# Editing a minibinder against a HemK-related putative methylase

The target was a HemK-related putative methylase from unclassified Candidatus Peregrinibacteria, possibly one domain of the full protein. Its site comprised the N-terminal strands and loops, together with a nearby helical patch rich in acidic residues.

Target sequence: MSPSLLSVEAQTYSVLGETVALQRDRRVFSPSSHGLSFGRILKIQPGETCVDIGCGSGIFAVAAAMKGAAVLAIDPNEHALRMTQENAELNDVSVATRQGFFFAGLRRQFDVIIANLPQDIVPPDGLSRLTDEQHLAIVGGPLGDDAIRDLLSVAPDHMHTQSRLYVPVYTGARYAETEKMIRKSFDITKRRTSTVECKPHVSDNIDFYRDLLRDGTIDIFQRNKKWSAHQFEYELKRKK

Starting 80-residue minibinder: MRRRLEFLDISEHVRRVKGFLEDGILRAPLRSRKTGKPIAILYYRLPEDASEEEIKRAVKEVIEALFEGRIELKGERLND

Predicted structure:
């Protein structure tokens, strides 16, 4: 077999003040602008225990390990877990992995919980075109809020009084129910609002989303002839 | 099988190339001599049994080509 260059790619990301190199793989969703915006709220101290729920390519898990945290990455996609371990090695850190949904049946508490879970609403036509891996990475249920609300319901069992939970809430999904749950169940210690561009499936199927907008389920808007949404980025502590 | 590879001070531009060769593909971040940070990831098809010297020479040639503008860096930096 003859040597040949395939590519040289600028796949580096700034997270937690670290520059993280991540490889690409078709079976694992690459970091999005939504995730990078969310990443700006994260704070991690050396020596803290951290769990990254729905780790994907490992961008947050690897960055947290680079900051000196002891990190566990959890994802139902086995390719995501392998990718996370490989990316950790490429960045000179170690990340433990576990396959599963949410906390994967563990009965541990963590200093930091990161959960950037899928929150997209995908029209029925679009659902049939997704690979299993794409579905796991983007689809958050019929109204986009199943995964995030399930996470919020169980997260307090994994938090001590100083634990911090980081989650984004995307207005391209039913965000009002998630926001009510946050206010009821957690103390909000930080809240940041970002404007994020909706993924192509939104503009490609805009009439479907206009119905949801009209009935108040989602909040999307046009900016510079592109569809955008708000992303509310939270740092949460357990209520007493 | 995965071969782990590391080359230090491989050029005037790149401090370190560290990665692994698996399934005939080397995957390795290129770390800048100027900043110490990764600036790109190299994907290079190489024989599984290539010697370290053969790999080092191939990687060095790619780095020279990149900084001389003979190879394009694909994608964009998402560094905010």

All structures and binding effects here were computed, and experiments would be needed to confirm them.

In the starting model, the binder's fourth strand paired its backbone with target S4, L6, S7 and E9, and a C-terminal loop continued along the target chain. Basic binder side chains met target E86, E89 and D92. Each design was built on the best so far, the working design, and compared with it. Edited positions always belong to the binder.

## 1. F20M and K74R

The F20M/K74R variant showed much poorer predicted binding. Binder F20, in the second strand, had rested against target E86 and L90, while loop residue K74 made backbone hydrogen bonds to target V8 and A10. The variant could not be placed reliably, so its contacts were unknown. Trading a flat ring for flexible methionine may have cost packing. The starting binder remained the working design.

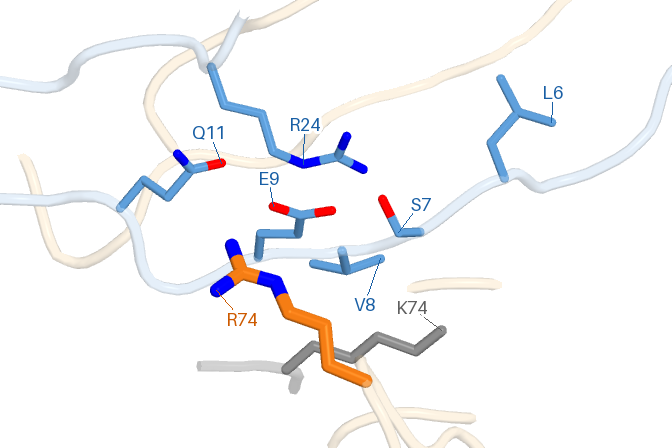
K74R, with the variant laid onto the earlier pose, showing the old side chain in gray, the new in orange and target residues, including V8 and E9, in blue. The close-ups each come from a single predicted structure, whose polar contacts are dashed; only those that persist from model to model count as bonds in the text.

## 2. R4E and R31F

R4E with R31F, compared with the working design, was predicted to reduce affinity. Binder R4 and R31, in the first and third strands, had formed salt bridges with target E89 and D92 respectively. No dependable pose emerged, but both edits removed positive charge facing an acidic surface, a plausible cause of the loss. Neither was kept.

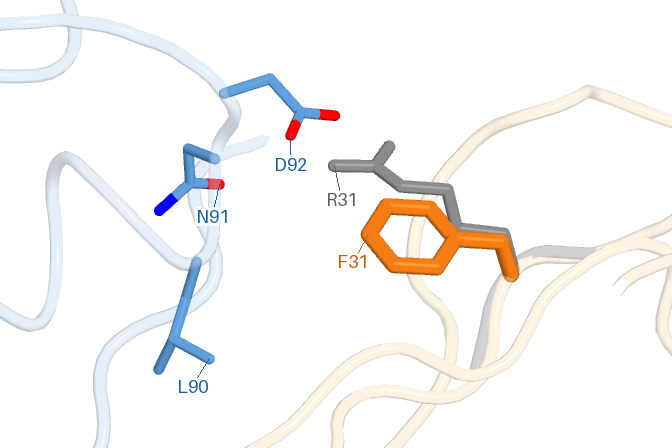
R31F beside target L90, N91 and D92.

## 3. R2L, Y44R and R57E

With R2L, Y44R and R57E adopted, the target was expected to be held more weakly. Binder R2 had formed salt bridges with target E86 and E89, Y44 in the fourth strand had covered target P3, S4 and L5, and helical R57 had no steady partner. The new pose was uncertain. Arginine may have suited the largely nonpolar patch under Y44 poorly. The edits were dropped.

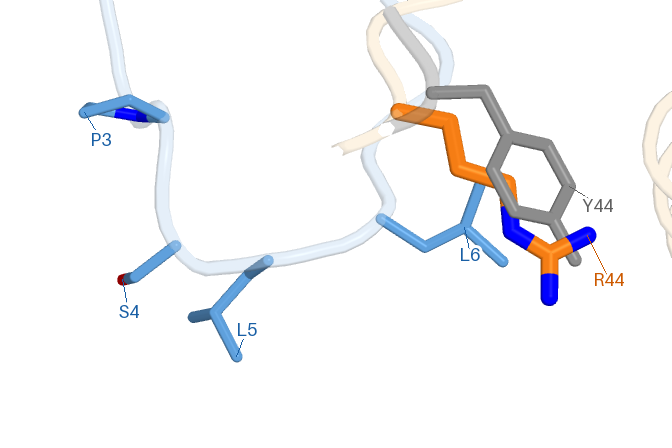
Y44R beside target P3, S4, L5 and L6.

## 4. P29V and R77H

For the binder carrying P29V and R77H, predicted association was strongly favored over the working design. V29 touched target A21 and L90 just as proline had, but valine generally suits a strand better. In the C-terminal loop, H77 kept arginine's hydrogen bond to target T12 and leaned on T12 instead of A10.

Binder K18 gained a hydrogen bond to the backbone of target E89, and binder F20 also reached E89, while binder R2 lost its salt bridge there. Either edit could have driven the gain, and both entered the working design.

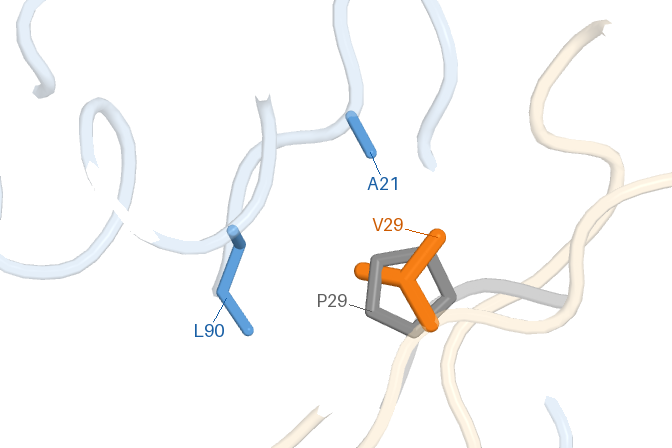
P29V beside target A21 and L90.

## 5. K18V and F20H

K18V with F20H was likely to be highly detrimental to binding, by prediction. Binder K18 had bonded to the backbone of target E89 and paired with D92; short, uncharged valine only grazed them. H20 hydrogen-bonded to target E89 but gave up phenylalanine's packing against E86, E89 and L90.

Binder R4 also lost its salt bridge to E89. New bridges, from binder R2 to target E89 and binder D80 to target R40, apparently did not compensate. The working design stood.

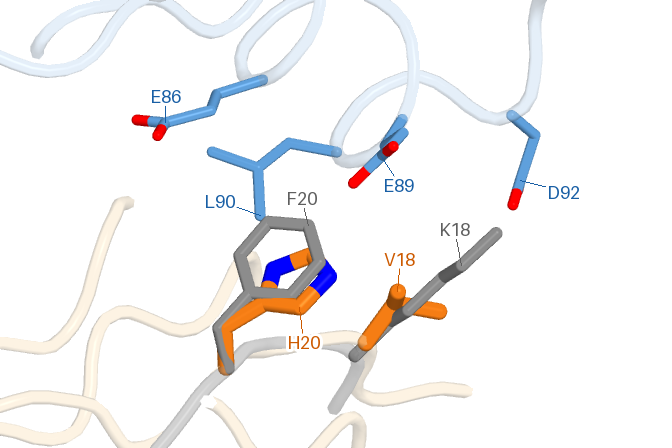
F20H and K18V beside target E86, E89, L90 and D92.

## 6. F20Y, Y43W and R45V

The F20Y/Y43W/R45V variant showed far poorer computed binding. Binder Y43 had paired with the backbone of target L6 and S7 and hydrogen-bonded to that of R24. Binder R45 had bonded to target S4 and lain against M1 and L6. With no trustworthy pose, the cause stayed open: tryptophan may have crowded the paired strands, valine lacked arginine's reach, and Y20 added a hydroxyl near target L90. All were set aside.

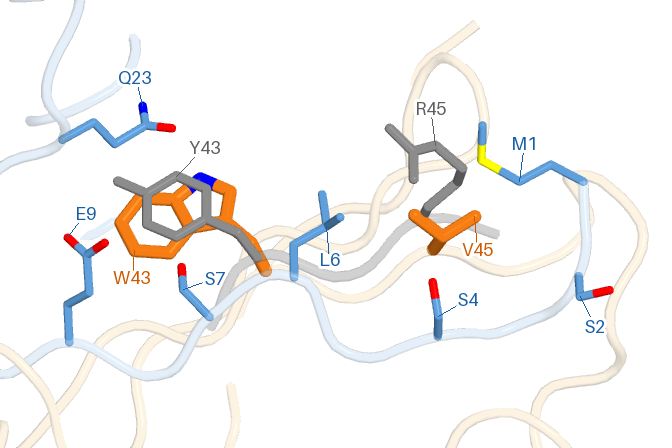
Y43W and R45V beside target M1, S4, L6, S7 and E9.

## 7. R2A, I41L and L66A

R2A, I41L and L66A together were predicted to lower affinity relative to the working design. A2 lost arginine's salt bridge to target E86, and helical A66 lost a marginal contact with target V8. In the fourth strand, L41 kept the backbone bond to target E9 and extended its packing from A21 and L22 to Q11 and Q23.

However, binder L73 lost contact with target E9 and A10, and binder L78 with target Y13. A looser C-terminal loop may have outweighed the added contacts. The edits were not retained.

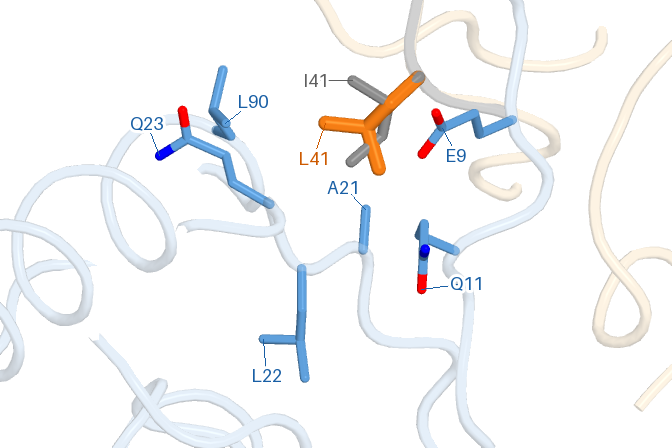
I41L beside target E9, Q11, A21, L22 and Q23.

## 8. R2L, K74E and N79E

Adopting R2L, K74E and N79E was expected to hold the target more tightly. L2 gave up the salt bridge to target E86 but also removed a like charge near target R82. E74 kept the backbone bonds to target V8 and A10 and now lay against E9, despite their shared negative charge. E79, like asparagine, only brushed target S14.

Binder L78 gained backbone pairing with target T12, and binder R27 and I41 reached target Q23, while binder R45 lost a hydrogen bond to target S4. The longer pairing may have helped. All three edits were carried forward.

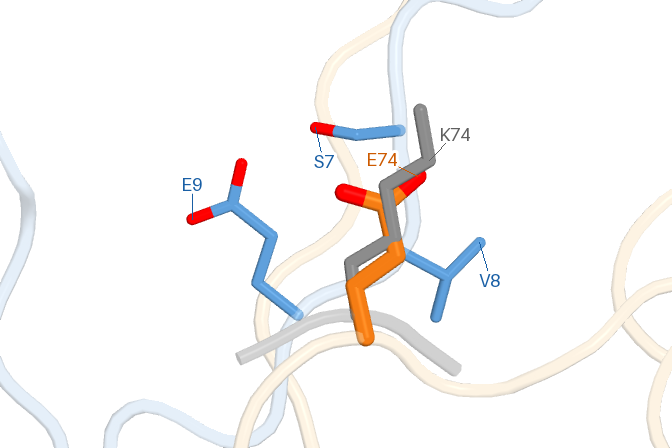
K74E beside target S7, V8 and E9.

## 9. E22W, I41L and Y44R

For the binder carrying E22W, I41L and Y44R, modelled association was strongly disfavored. Binder E22, in the second strand, had formed a salt bridge with target R82, which tryptophan could not replace. Binder I41 had nestled among target Q11, A21, L22 and Q23, and Y44 had covered target P3 to L5. No reliable pose was found. I41L and Y44R had each appeared in an earlier weaker design, though never alone. The working design was unchanged.

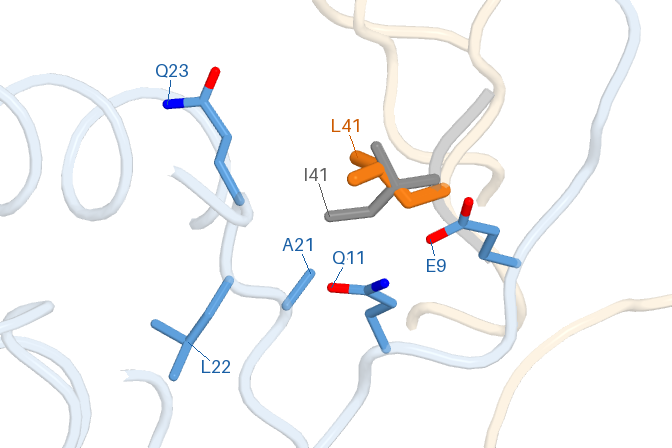
I41L beside target Q11, A21, L22 and Q23.

## 10. L8P, L73I and D80P

L8P, L73I and D80P were together predicted to be beneficial for binding. Binder position 8, in the first strand, had no steady target contact before or after. I73 added target E9 to leucine's contacts with V8 and A10. At the binder's tip, P80 lay against target L36 as well as R40, which aspartate had already touched.

Binder R4 and K18 lost some packing against target E89. A snugger, more rigid C-terminal loop may have offset this. The variant became the working design.

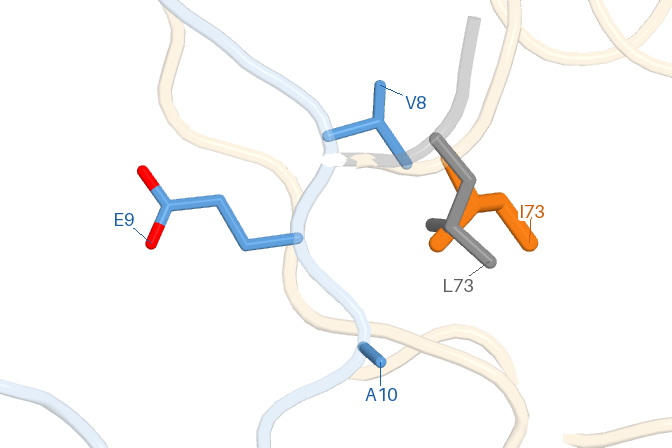
L73I beside target V8, E9 and A10.

## 11. R31K and E79K

The R31K/E79K variant showed poorer predicted binding. K31 preserved the salt bridge to target D92. Binder E79 had by now settled against target S14, whereas K79 only skimmed target S33. Binder L78 picked up target P31 and S32, but H77 lost target Y13 and its bond to S14, and E74 lost packing on target E9. This suggested a shift of the loop away from its partner strand. Neither edit was kept.

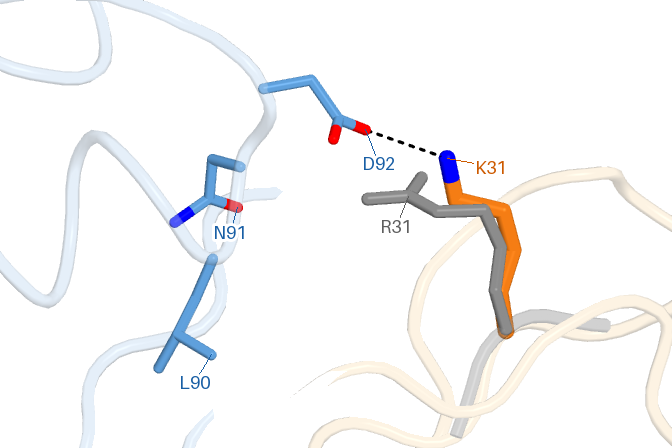
R31K beside target L90, N91 and D92.

## 12. I41A and Y44L

I41A with Y44L was predicted to reduce affinity sharply against the working design. A41 retained the backbone bond to target E9 but lost all packing against Q11, A21, L22 and Q23. L44 still met target S4 and L5 but not P3, which binder L46 and A58 now touched. Binder Y43 also lost target Q11. Backbone pairing apparently needed substantial side chains around it. Both edits were discarded.

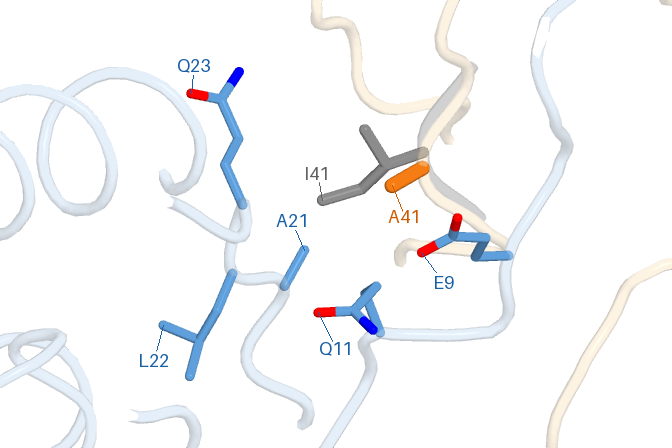
I41A beside target E9, Q11, A21, L22 and Q23.

## 13. G24E, V29H and E74V

With G24E, V29H and E74V adopted, the target was expected to be held far more weakly. Loop residue E24, like glycine, scarcely met target M1, and H29 still touched target A21 and L90. V74 kept its backbone bonds but lost packing against target E9. Binder K37, Y43 and H77 lost contact with target T19, Q11 and Y13 respectively.

These modest changes did not fully explain the drop, though histidine may have been too polar for the A21/L90 patch. The working design stayed.

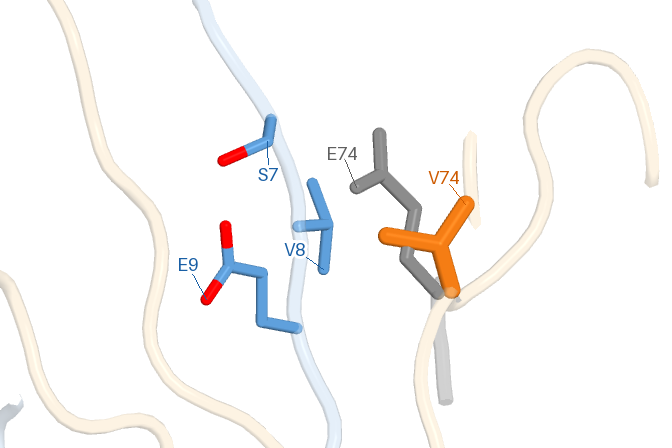
E74V beside target S7, V8 and E9.

## 14. K37Q, P47I and E74D

For the binder carrying K37Q, P47I and E74D, computed association was heavily disfavored. Q37 largely lost lysine's contact with target T19, and I47 lost proline's faint touch on target P3. D74 still met target E9 and bonded to the backbone of A10, but its backbone pairing held only at V8. Binder H77 also lost its hydrogen bonds to target T12. The shorter acid may have unsettled the loop. None of the edits was retained.

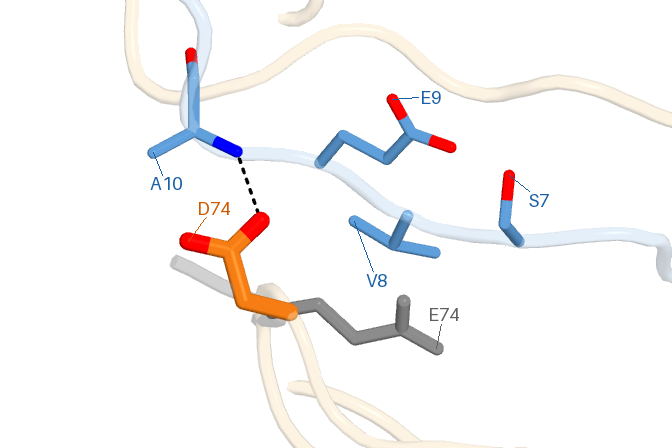
E74D beside target V8, E9 and A10.

## 15. R31Y, Y44I and H77R

R31Y, Y44I and H77R together were predicted to be very detrimental to binding. Y31 exchanged the salt bridge with target D92 for a hydrogen bond to the backbone of L90. I44 only grazed the target stretch that tyrosine had covered. Binder H77 had engaged target T12, Y13 and S14, whereas R77 kept just a hydrogen bond to T12. Losses in separate regions probably outweighed scattered packing gains, and the edits were dropped.

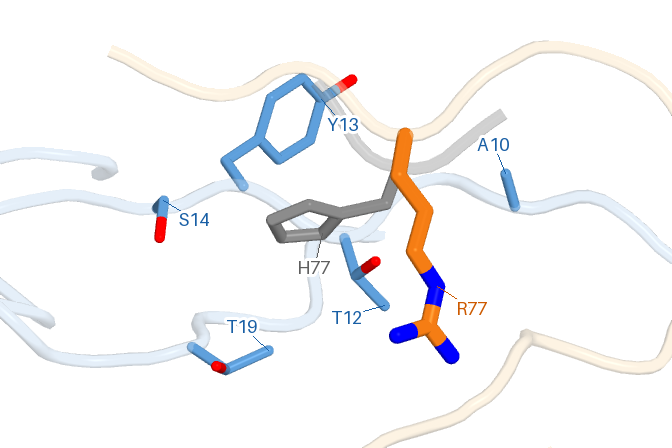
H77R beside target T12, Y13 and S14.

## The final design

Design 10 was the best overall, with a confidently modelled interface and much better predicted binding than the start. It carried R2L, L8P, P29V, L73I, K74E, R77H, N79E and D80P.

Final sequence: MLRRLEFPDISEHVRRVKGFLEDGILRAVLRSRKTGKPIAILYYRLPEDASEEEIKRAVKEVIEALFEGRIEIEGEHLEP

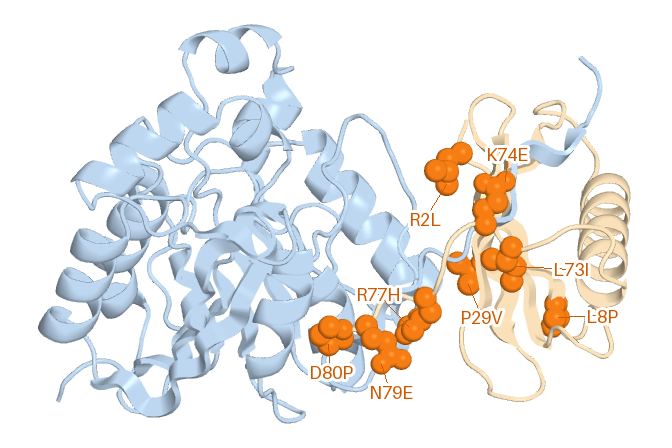
The final complex, with the target pale blue, the binder pale orange and side chains that differ from the start as orange spheres.

## What the predictions favored

Every design combined edits, so preferences at single positions remained inferences. The predictions favored extended backbone pairing with the target from S4 to S14, through binder positions 41, 43, 45, 74 and 78. Around it they favored branched, nonpolar I41, aromatic Y43 and Y44, and long R45. In the C-terminal loop, they favored branched I73, glutamate at 74 and 79, histidine at 77 against target T12 to S14, and proline at 80 against target L36.

Around target L90, the preferred binder side chains were nonpolar F20 and V29. Positive charge at binder R4, K18 and R31 suited target E89 and D92, while the charge at position 2 could be spared.

The changes to avoid, on these predictions, were replacing F20 or Y44, shrinking I41, stripping positive charge opposite the acidic patch, and any edit that loosened the C-terminal loop from the target's strand.